Biochemist: The target is dephospho-CoA kinase: MMLIGLTGGIASGKSLVAEELKRLGAHLIDADEIAREVVKRGLPAYNEIVKEFGEKILNPDKTINRKVLGNIVFSNTELRRRLERITHPKIRKKIDKYIKEIKGRNPDAIIVVDAVG

The starting antibody Fv is: VH: EVQLQESGPSLVKPSQTLSLTCSVTGDSKKVSPWSWIRKFPGNKLEYMGYIDEDGDTYYHPSLKSRISITRDTSKNQHYLQLSSVTTEDTATYYCANYYGEYWGEGTLVTVSA VL: DIVLTQSPATLSVTPGDSVSLSCRASQSVKPLLHWYQQKSHESPRLLIKYADELESGIPSRFSGSGSGTDFTLSINSVETEDFGMYFCQQILGNVRTFGGGTKLEIK

Predicted structure:
Amino acid sequence: MMLIGLTGGIASGKSLVAEELKRLGAHLIDADEIAREVVKRGLPAYNEIVKEFGEKILNPDKTINRKVLGNIVFSNTELRRRLERITHPKIRKKIDKYIKEIKGRNPDAIIVVDAVG
Amino acid sequence: EVQLQESGPSLVKPSQTLSLTCSVTGDSKKVSPWSWIRKFPGNKLEYMGYIDEDGDTYYHPSLKSRISITRDTSKNQHYLQLSSVTTEDTATYYCANYYGEYWGEGTLVTVSA
Amino acid sequence: DIVLTQSPATLSVTPGDSVSLSCRASQSVKPLLHWYQQKSHESPRLLIKYADELESGIPSRFSGSGSGTDFTLSINSVETEDFGMYFCQQILGNVRTFGGGTKLEIK
Repeated sequence: MMLIGLTGGIASGKSLVAEELKRLGAHLIDADEIAREVVKRGLPAYNEIVKEFGEKILNPDKTINRKVLGNIVFSNTELRRRLERITHPKIRKKIDKYIKEIKGRNPDAIIVVDAVG
Repeated sequence: EVQLQESGPSLVKPSQTLSLTCSVTGDSKKVSPWSWIRKFPGNKLEYMGYIDEDGDTYYHPSLKSRISITRDTSKNQHYLQLSSVTTEDTATYYCANYYGEYWGEGTLVTVSA
Repeated sequence: DIVLTQSPATLSVTPGDSVSLSCRASQSVKPLLHWYQQKSHESPRLLIKYADELESGIPSRFSGSGSGTDFTLSINSVETEDFGMYFCQQILGNVRTFGGGTKLEIK
């Protein structure tokens, strides 16, 4: 198994580099997509975020409004760190789980992790 | 269709460890995270805790010193252990998914000398 | 712990009546509140999620509403199968609690 960490959004599927890596058979793990997955409505991280930030950060359908939440934490380092403490452990565990599942199916897999922060 | 079924002893003596199994048929990922809830005599419900698909556990603070929730994903089972039981732990025990959509049938456990 | 207080403890009605069951939280939990029904000898059944969203398969005579600490389950034209216990549950953070329940019984 070969594990490649990329920064700058390459693995998001938005760049020619990501497309070329897919053509070469790499498995892409999009950290931003995983970040959205772990905070889906009803999941543990979602509940903790609503507890910390209140209902003001929710859309009418009760999903997290990422723009509103982003604006709140943009200018407040303490609040950003609180959000990261809730989300980063879940994101890291999900990434590790996907890596393990891919390796279990293909021990020689090339895995690219987009570490967009 | 997802189905949950609790199993284990119906009678446990004080100071012993209560051990229950929840068996899941169907898509076990639909029932993760996996939860345990109990209903006391008098219709009082208590959420005991859960284990998620990553193996992280969350327990009610009043139970934290006595409770263990574990799983075996290869068997589609998750387990409750509650140590040092007293007669106040007499209840109907349910397994359920975290979201409350799927519940087992419940199993009455009596703690009695 | 967040305390949920349900009232009334018992509500006696005739089929066809419309009723409202109250759940009050000791602090704001909106929208993280669910409602369950539990009939005699049955497991709890999720009715309303996130204060006002009807669960799939639940009859439309059930509805939920509420604000930060005050929540209501409404049953429009109670049917005979609706008698039983009703519980609210808050899901704020990892510590979850249930209300003490309201028994809906036939008059």

Structural biologist: Every structure and binding effect here is inferred by computation, not measured.

Biochemist: Numbering sequentially along each chain, what does G93R do in VL CDR3?

Structural biologist: It is predicted to bind worse. Glycine only grazes target N47 and K51, and arginine leaves no reliable model of the complex. A long, positive side chain may fit poorly beside that lysine.

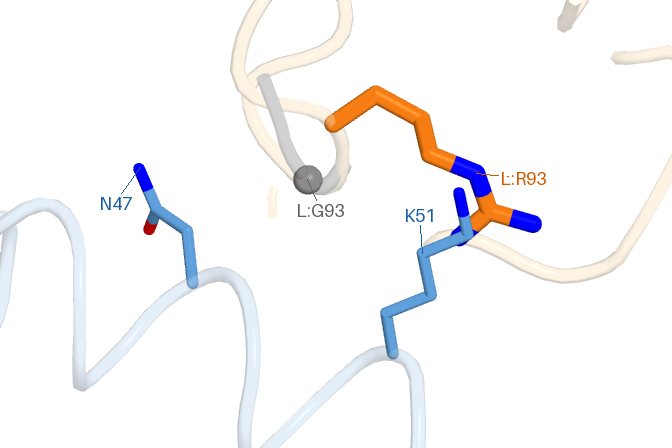
VL G93R overlaid on the parent near target N47 and K51, with the old side chain gray, the new one orange and target residues blue. Dashes in these pictures mark polar contacts in a single prediction; the text counts only contacts that most of the models share.

Biochemist: And Y99R in VH CDR3?

Structural biologist: That is a poorer predicted binder too. Tyrosine rests against target G42, while the arginine variant cannot be placed with confidence. Repulsion from nearby target R41 is one possibility.

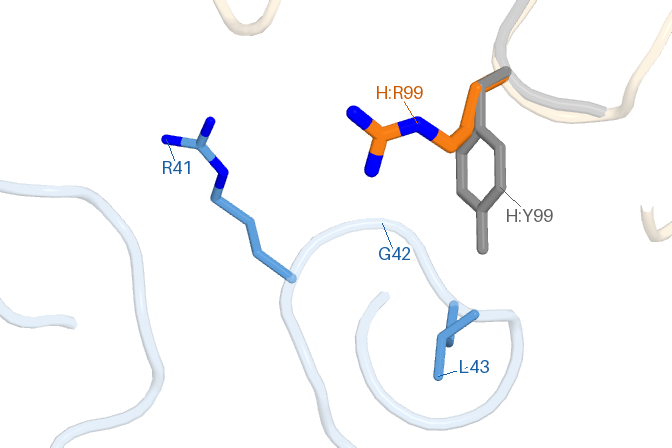
VH Y99R overlaid on the parent, with target R41, G42 and L43.

Biochemist: What about R96S in VL CDR3?

Structural biologist: Predicted binding is about the same. Arginine only brushes target N47, so little seems lost when serine makes no lasting contact. The VL I91 backbone gains a hydrogen bond to N47, but the parent stays.

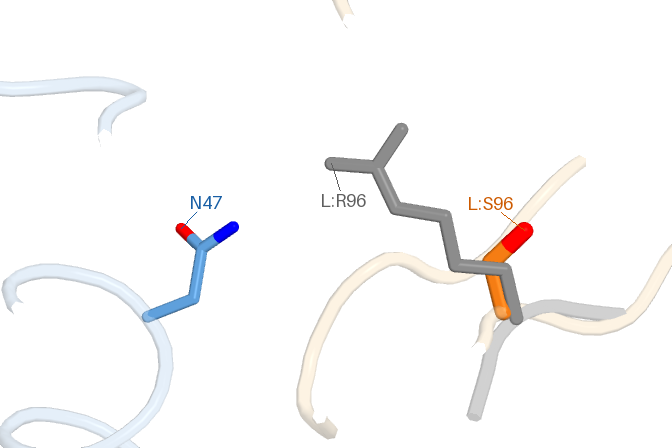
VL R96S with target N47.

Biochemist: In the same loop, VL L92F?

Structural biologist: It is predicted to bind about as well, and is not kept. Both side chains lie against target K51, so the ring apparently adds little to leucine's nonpolar contact.

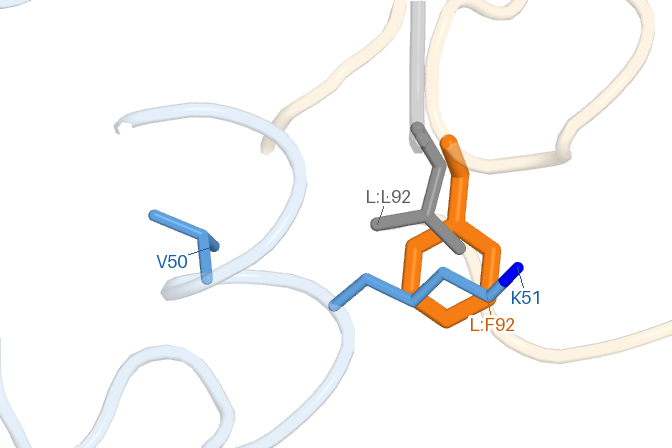
VL L92F with target V50 and K51.

Biochemist: How does D52E fare in VL CDR2?

Structural biologist: It is predicted to bind worse. Aspartate forms a salt bridge with target K62, and glutamate gives no dependable complex. The charge is unchanged, so the extra length may be the difficulty.

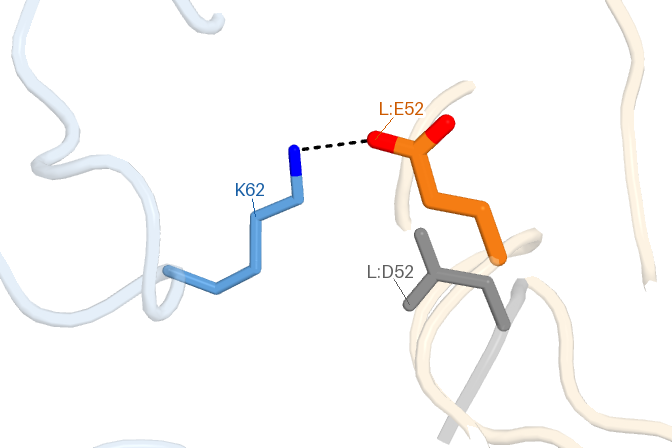
VL D52E with target K62.

Biochemist: And the opposite swap next door, VL E53D?

Structural biologist: Again a poorer predicted binder. Glutamate pairs with target R41 and K62, whereas with aspartate the binding arrangement is uncertain. The shorter acid may be unable to span those partners.

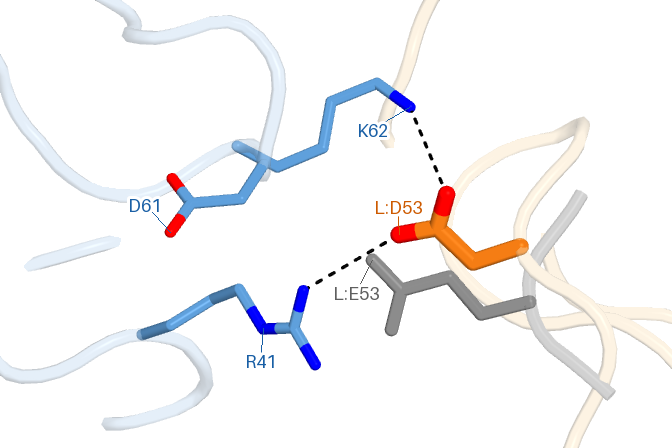
VL E53D with target R41, D61 and K62.

Biochemist: What happens with K30N in VL CDR1?

Structural biologist: This is predicted to bind better and becomes the parent. Lysine lies against target E55 without forming a salt bridge; asparagine keeps the contact and adds a hydrogen bond. Elsewhere, VH D52 and D56 gain salt bridges to target K90, and the VL G93 backbone hydrogen-bonds to that of target N47. The benefit may therefore extend beyond the swapped site.

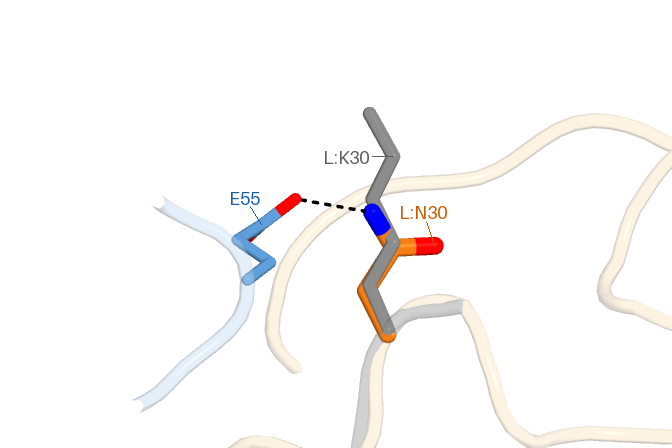
VL K30N with target E55.

Biochemist: On that parent, Y50L in VL CDR2?

Structural biologist: Predicted binding hardly moves, so tyrosine stays. Leucine retains the packing against target R41 and K62 and the backbone hydrogen bond to K62, but loses the bond to the target G42 backbone. VH P33 meanwhile settles against target P44, which may compensate.

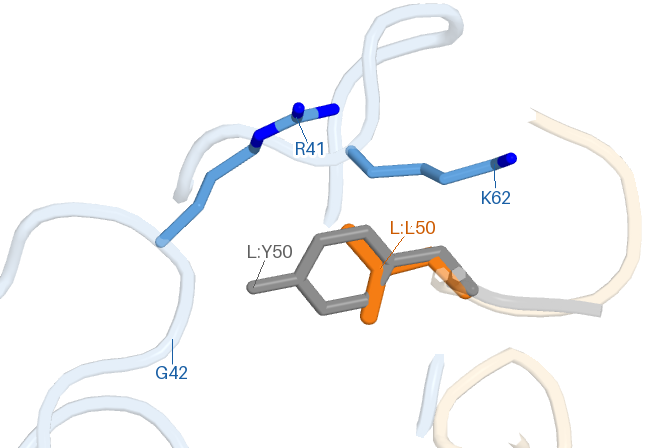
VL Y50L with target R41, G42 and K62.

Biochemist: What about I91N in VL CDR3?

Structural biologist: It is a better predicted binder and is carried forward. Both residues only skim target N47, and VH D52 loses its salt bridge to target K90, so the contacts do not explain the gain.

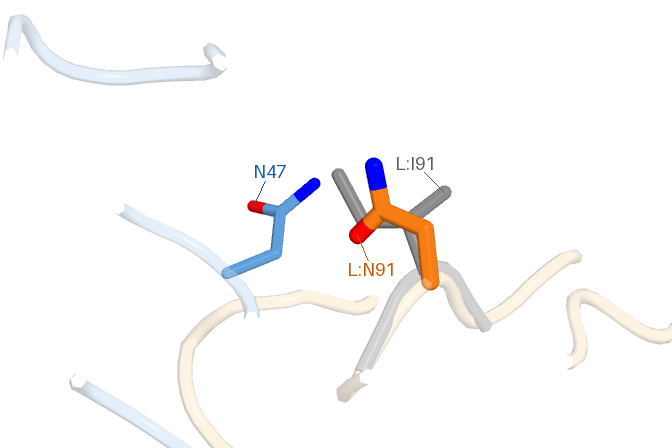
VL I91N with target N47.

Biochemist: Back in VH CDR3, what does Y99N do?

Structural biologist: The variant is predicted to bind better, making it the new parent. Asparagine keeps tyrosine's contact with target G42 and adds a hydrogen bond to its backbone. Glycine has no side chain to grip, so a compact, neutral amide plausibly suits it better than a ring or a long, charged arginine.

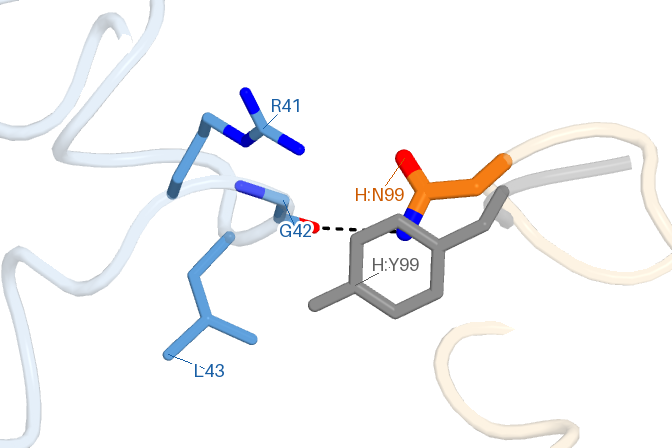
VH Y99N with target R41, G42 and L43.

Biochemist: And D52F in VL CDR2?

Structural biologist: It is predicted to bind worse. Phenylalanine cannot replace aspartate's salt bridge to target K62 and finds no stable contact. VL Y50 and E53 also lose their backbone hydrogen bond and salt bridge, respectively, to that lysine. Together with the glutamate result, this suggests that both charge and length matter.

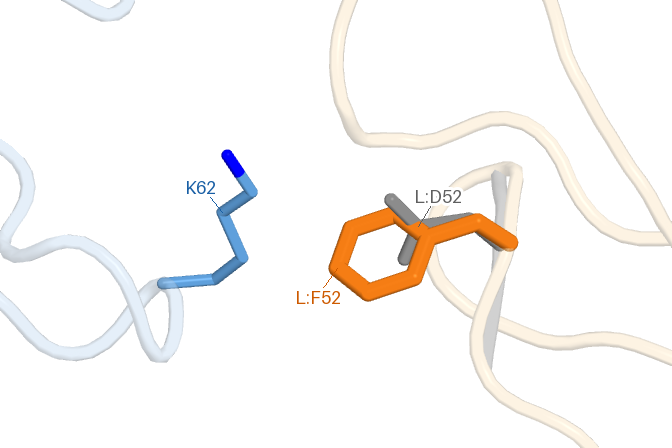
VL D52F with target K62.

Biochemist: What does N30S do in VL CDR1?

Structural biologist: It is a comparable predicted binder, and asparagine stays. Serine loses the packing against target E55 but keeps the hydrogen bond, suggesting that a short donor is enough.

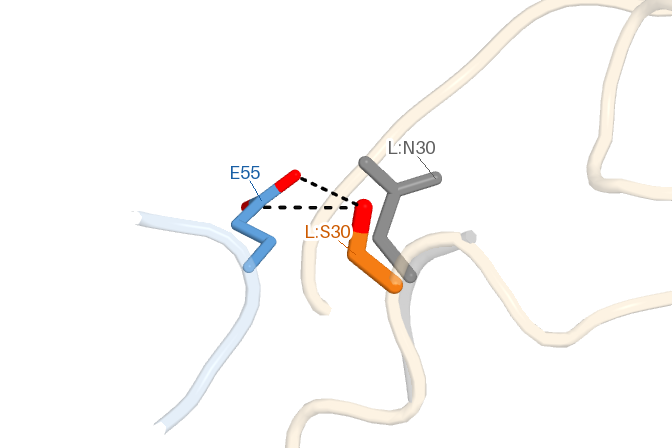
VL N30S with target E55.

Biochemist: And reverting with VL N91I?

Structural biologist: Predicted binding is essentially unchanged, so the parent stands. Either residue now hydrogen-bonds to target N47 through its backbone. VH D54 gains salt bridges to target K94 and K97 and a backbone hydrogen bond to K93, while VH E53 loses its bridge to K97. Asparagine's earlier advantage is not evident in this background.

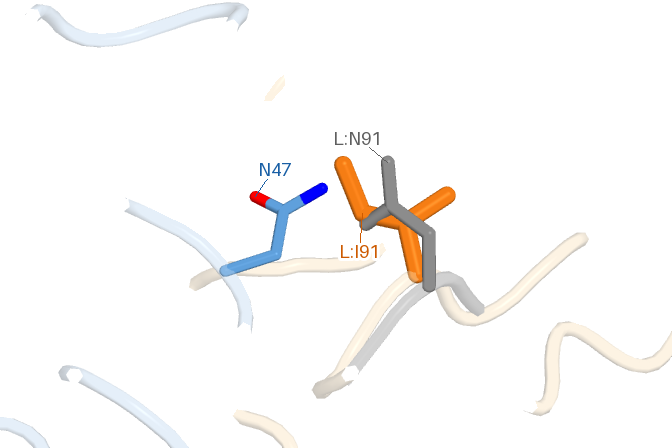
VL N91I with target N47.

Biochemist: How about E53D, this time in VH CDR2?

Structural biologist: It is predicted to bind much like the parent, and is not adopted. Glutamate forms salt bridges with target K94 and K97, while aspartate scarcely reaches K97. Those bridges seem dispensable, perhaps because neighboring acids still face this lysine-rich helix.

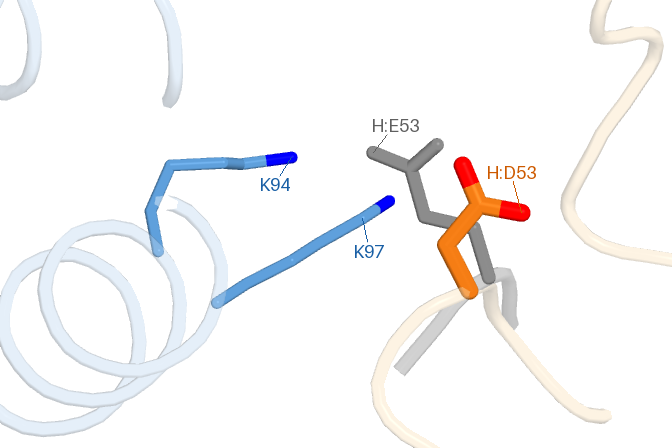
VH E53D with target K94 and K97.

Biochemist: And L32T in VL CDR1?

Structural biologist: There is no clear change in predicted binding, and leucine stays. It nestles against target Y46, N47 and V50, whereas the smaller threonine only grazes Y46 and N47. The contacts do not show why that loss is tolerated.

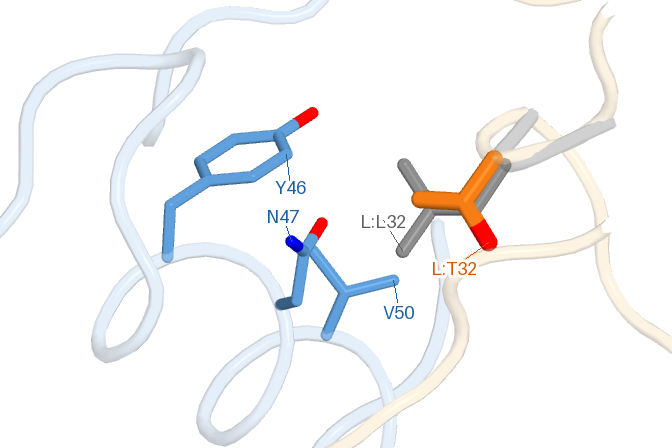
VL L32T with target Y46, N47 and V50.

Biochemist: What about D52R in VH CDR2?

Structural biologist: That is predicted to bind far worse. The parent's aspartate makes only slight contact with target K90, yet arginine leaves no trustworthy complex. A bulky positive group facing the target's lysines probably brings repulsion or crowding.

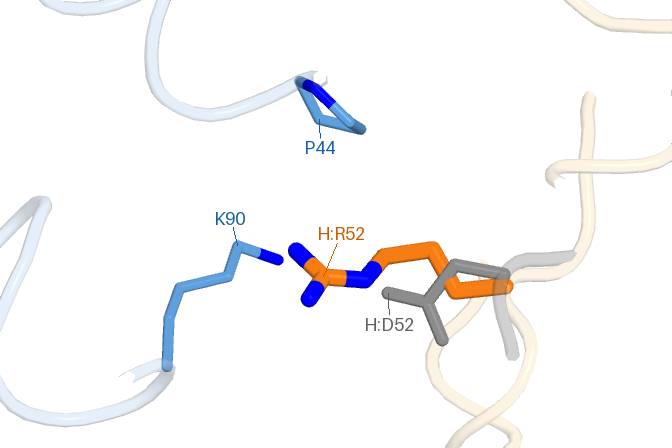
VH D52R overlaid on the parent, with target P44 and K90.

Biochemist: Which design is best overall?

Structural biologist: The one carrying VL K30N, VL I91N and VH Y99N. It is predicted to bind far better than the start, with a confidently modelled interface: VH: EVQLQESGPSLVKPSQTLSLTCSVTGDSKKVSPWSWIRKFPGNKLEYMGYIDEDGDTYYHPSLKSRISITRDTSKNQHYLQLSSVTTEDTATYYCANYNGEYWGEGTLVTVSA VL: DIVLTQSPATLSVTPGDSVSLSCRASQSVNPLLHWYQQKSHESPRLLIKYADELESGIPSRFSGSGSGTDFTLSINSVETEDFGMYFCQQNLGNVRTFGGGTKLEIK

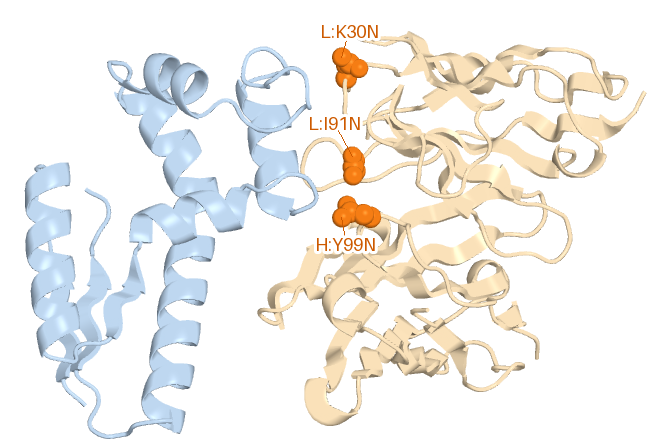
The final complex, with the target pale blue, the binder pale orange and side chains that differ from the start as orange spheres.

Biochemist: So what does this target want from a binder?

Structural biologist: The predictions favor acids of the right length around target R41 and K62: aspartate at VL 52 and glutamate at VL 53. They also favor short, neutral hydrogen-bond donors, with asparagine or serine at VL 30 for target E55, and asparagine at VH 99 for the target G42 backbone.

Acidic VH CDR2 faces target K90, K93, K94 and K97, with either acid accepted at VH 53. VH P33, Y50 and Y98 cover target P44, though none is tested by a swap. VL 91 and G93 hold target N47 through their backbones, and VL 32, 50 and 92 supply packing that tolerates some variation.

The changes to avoid are resizing either VL acid, putting phenylalanine at VL 52, and introducing arginine at VL 93, VH 99 or especially VH 52, all close to positive charges on the target.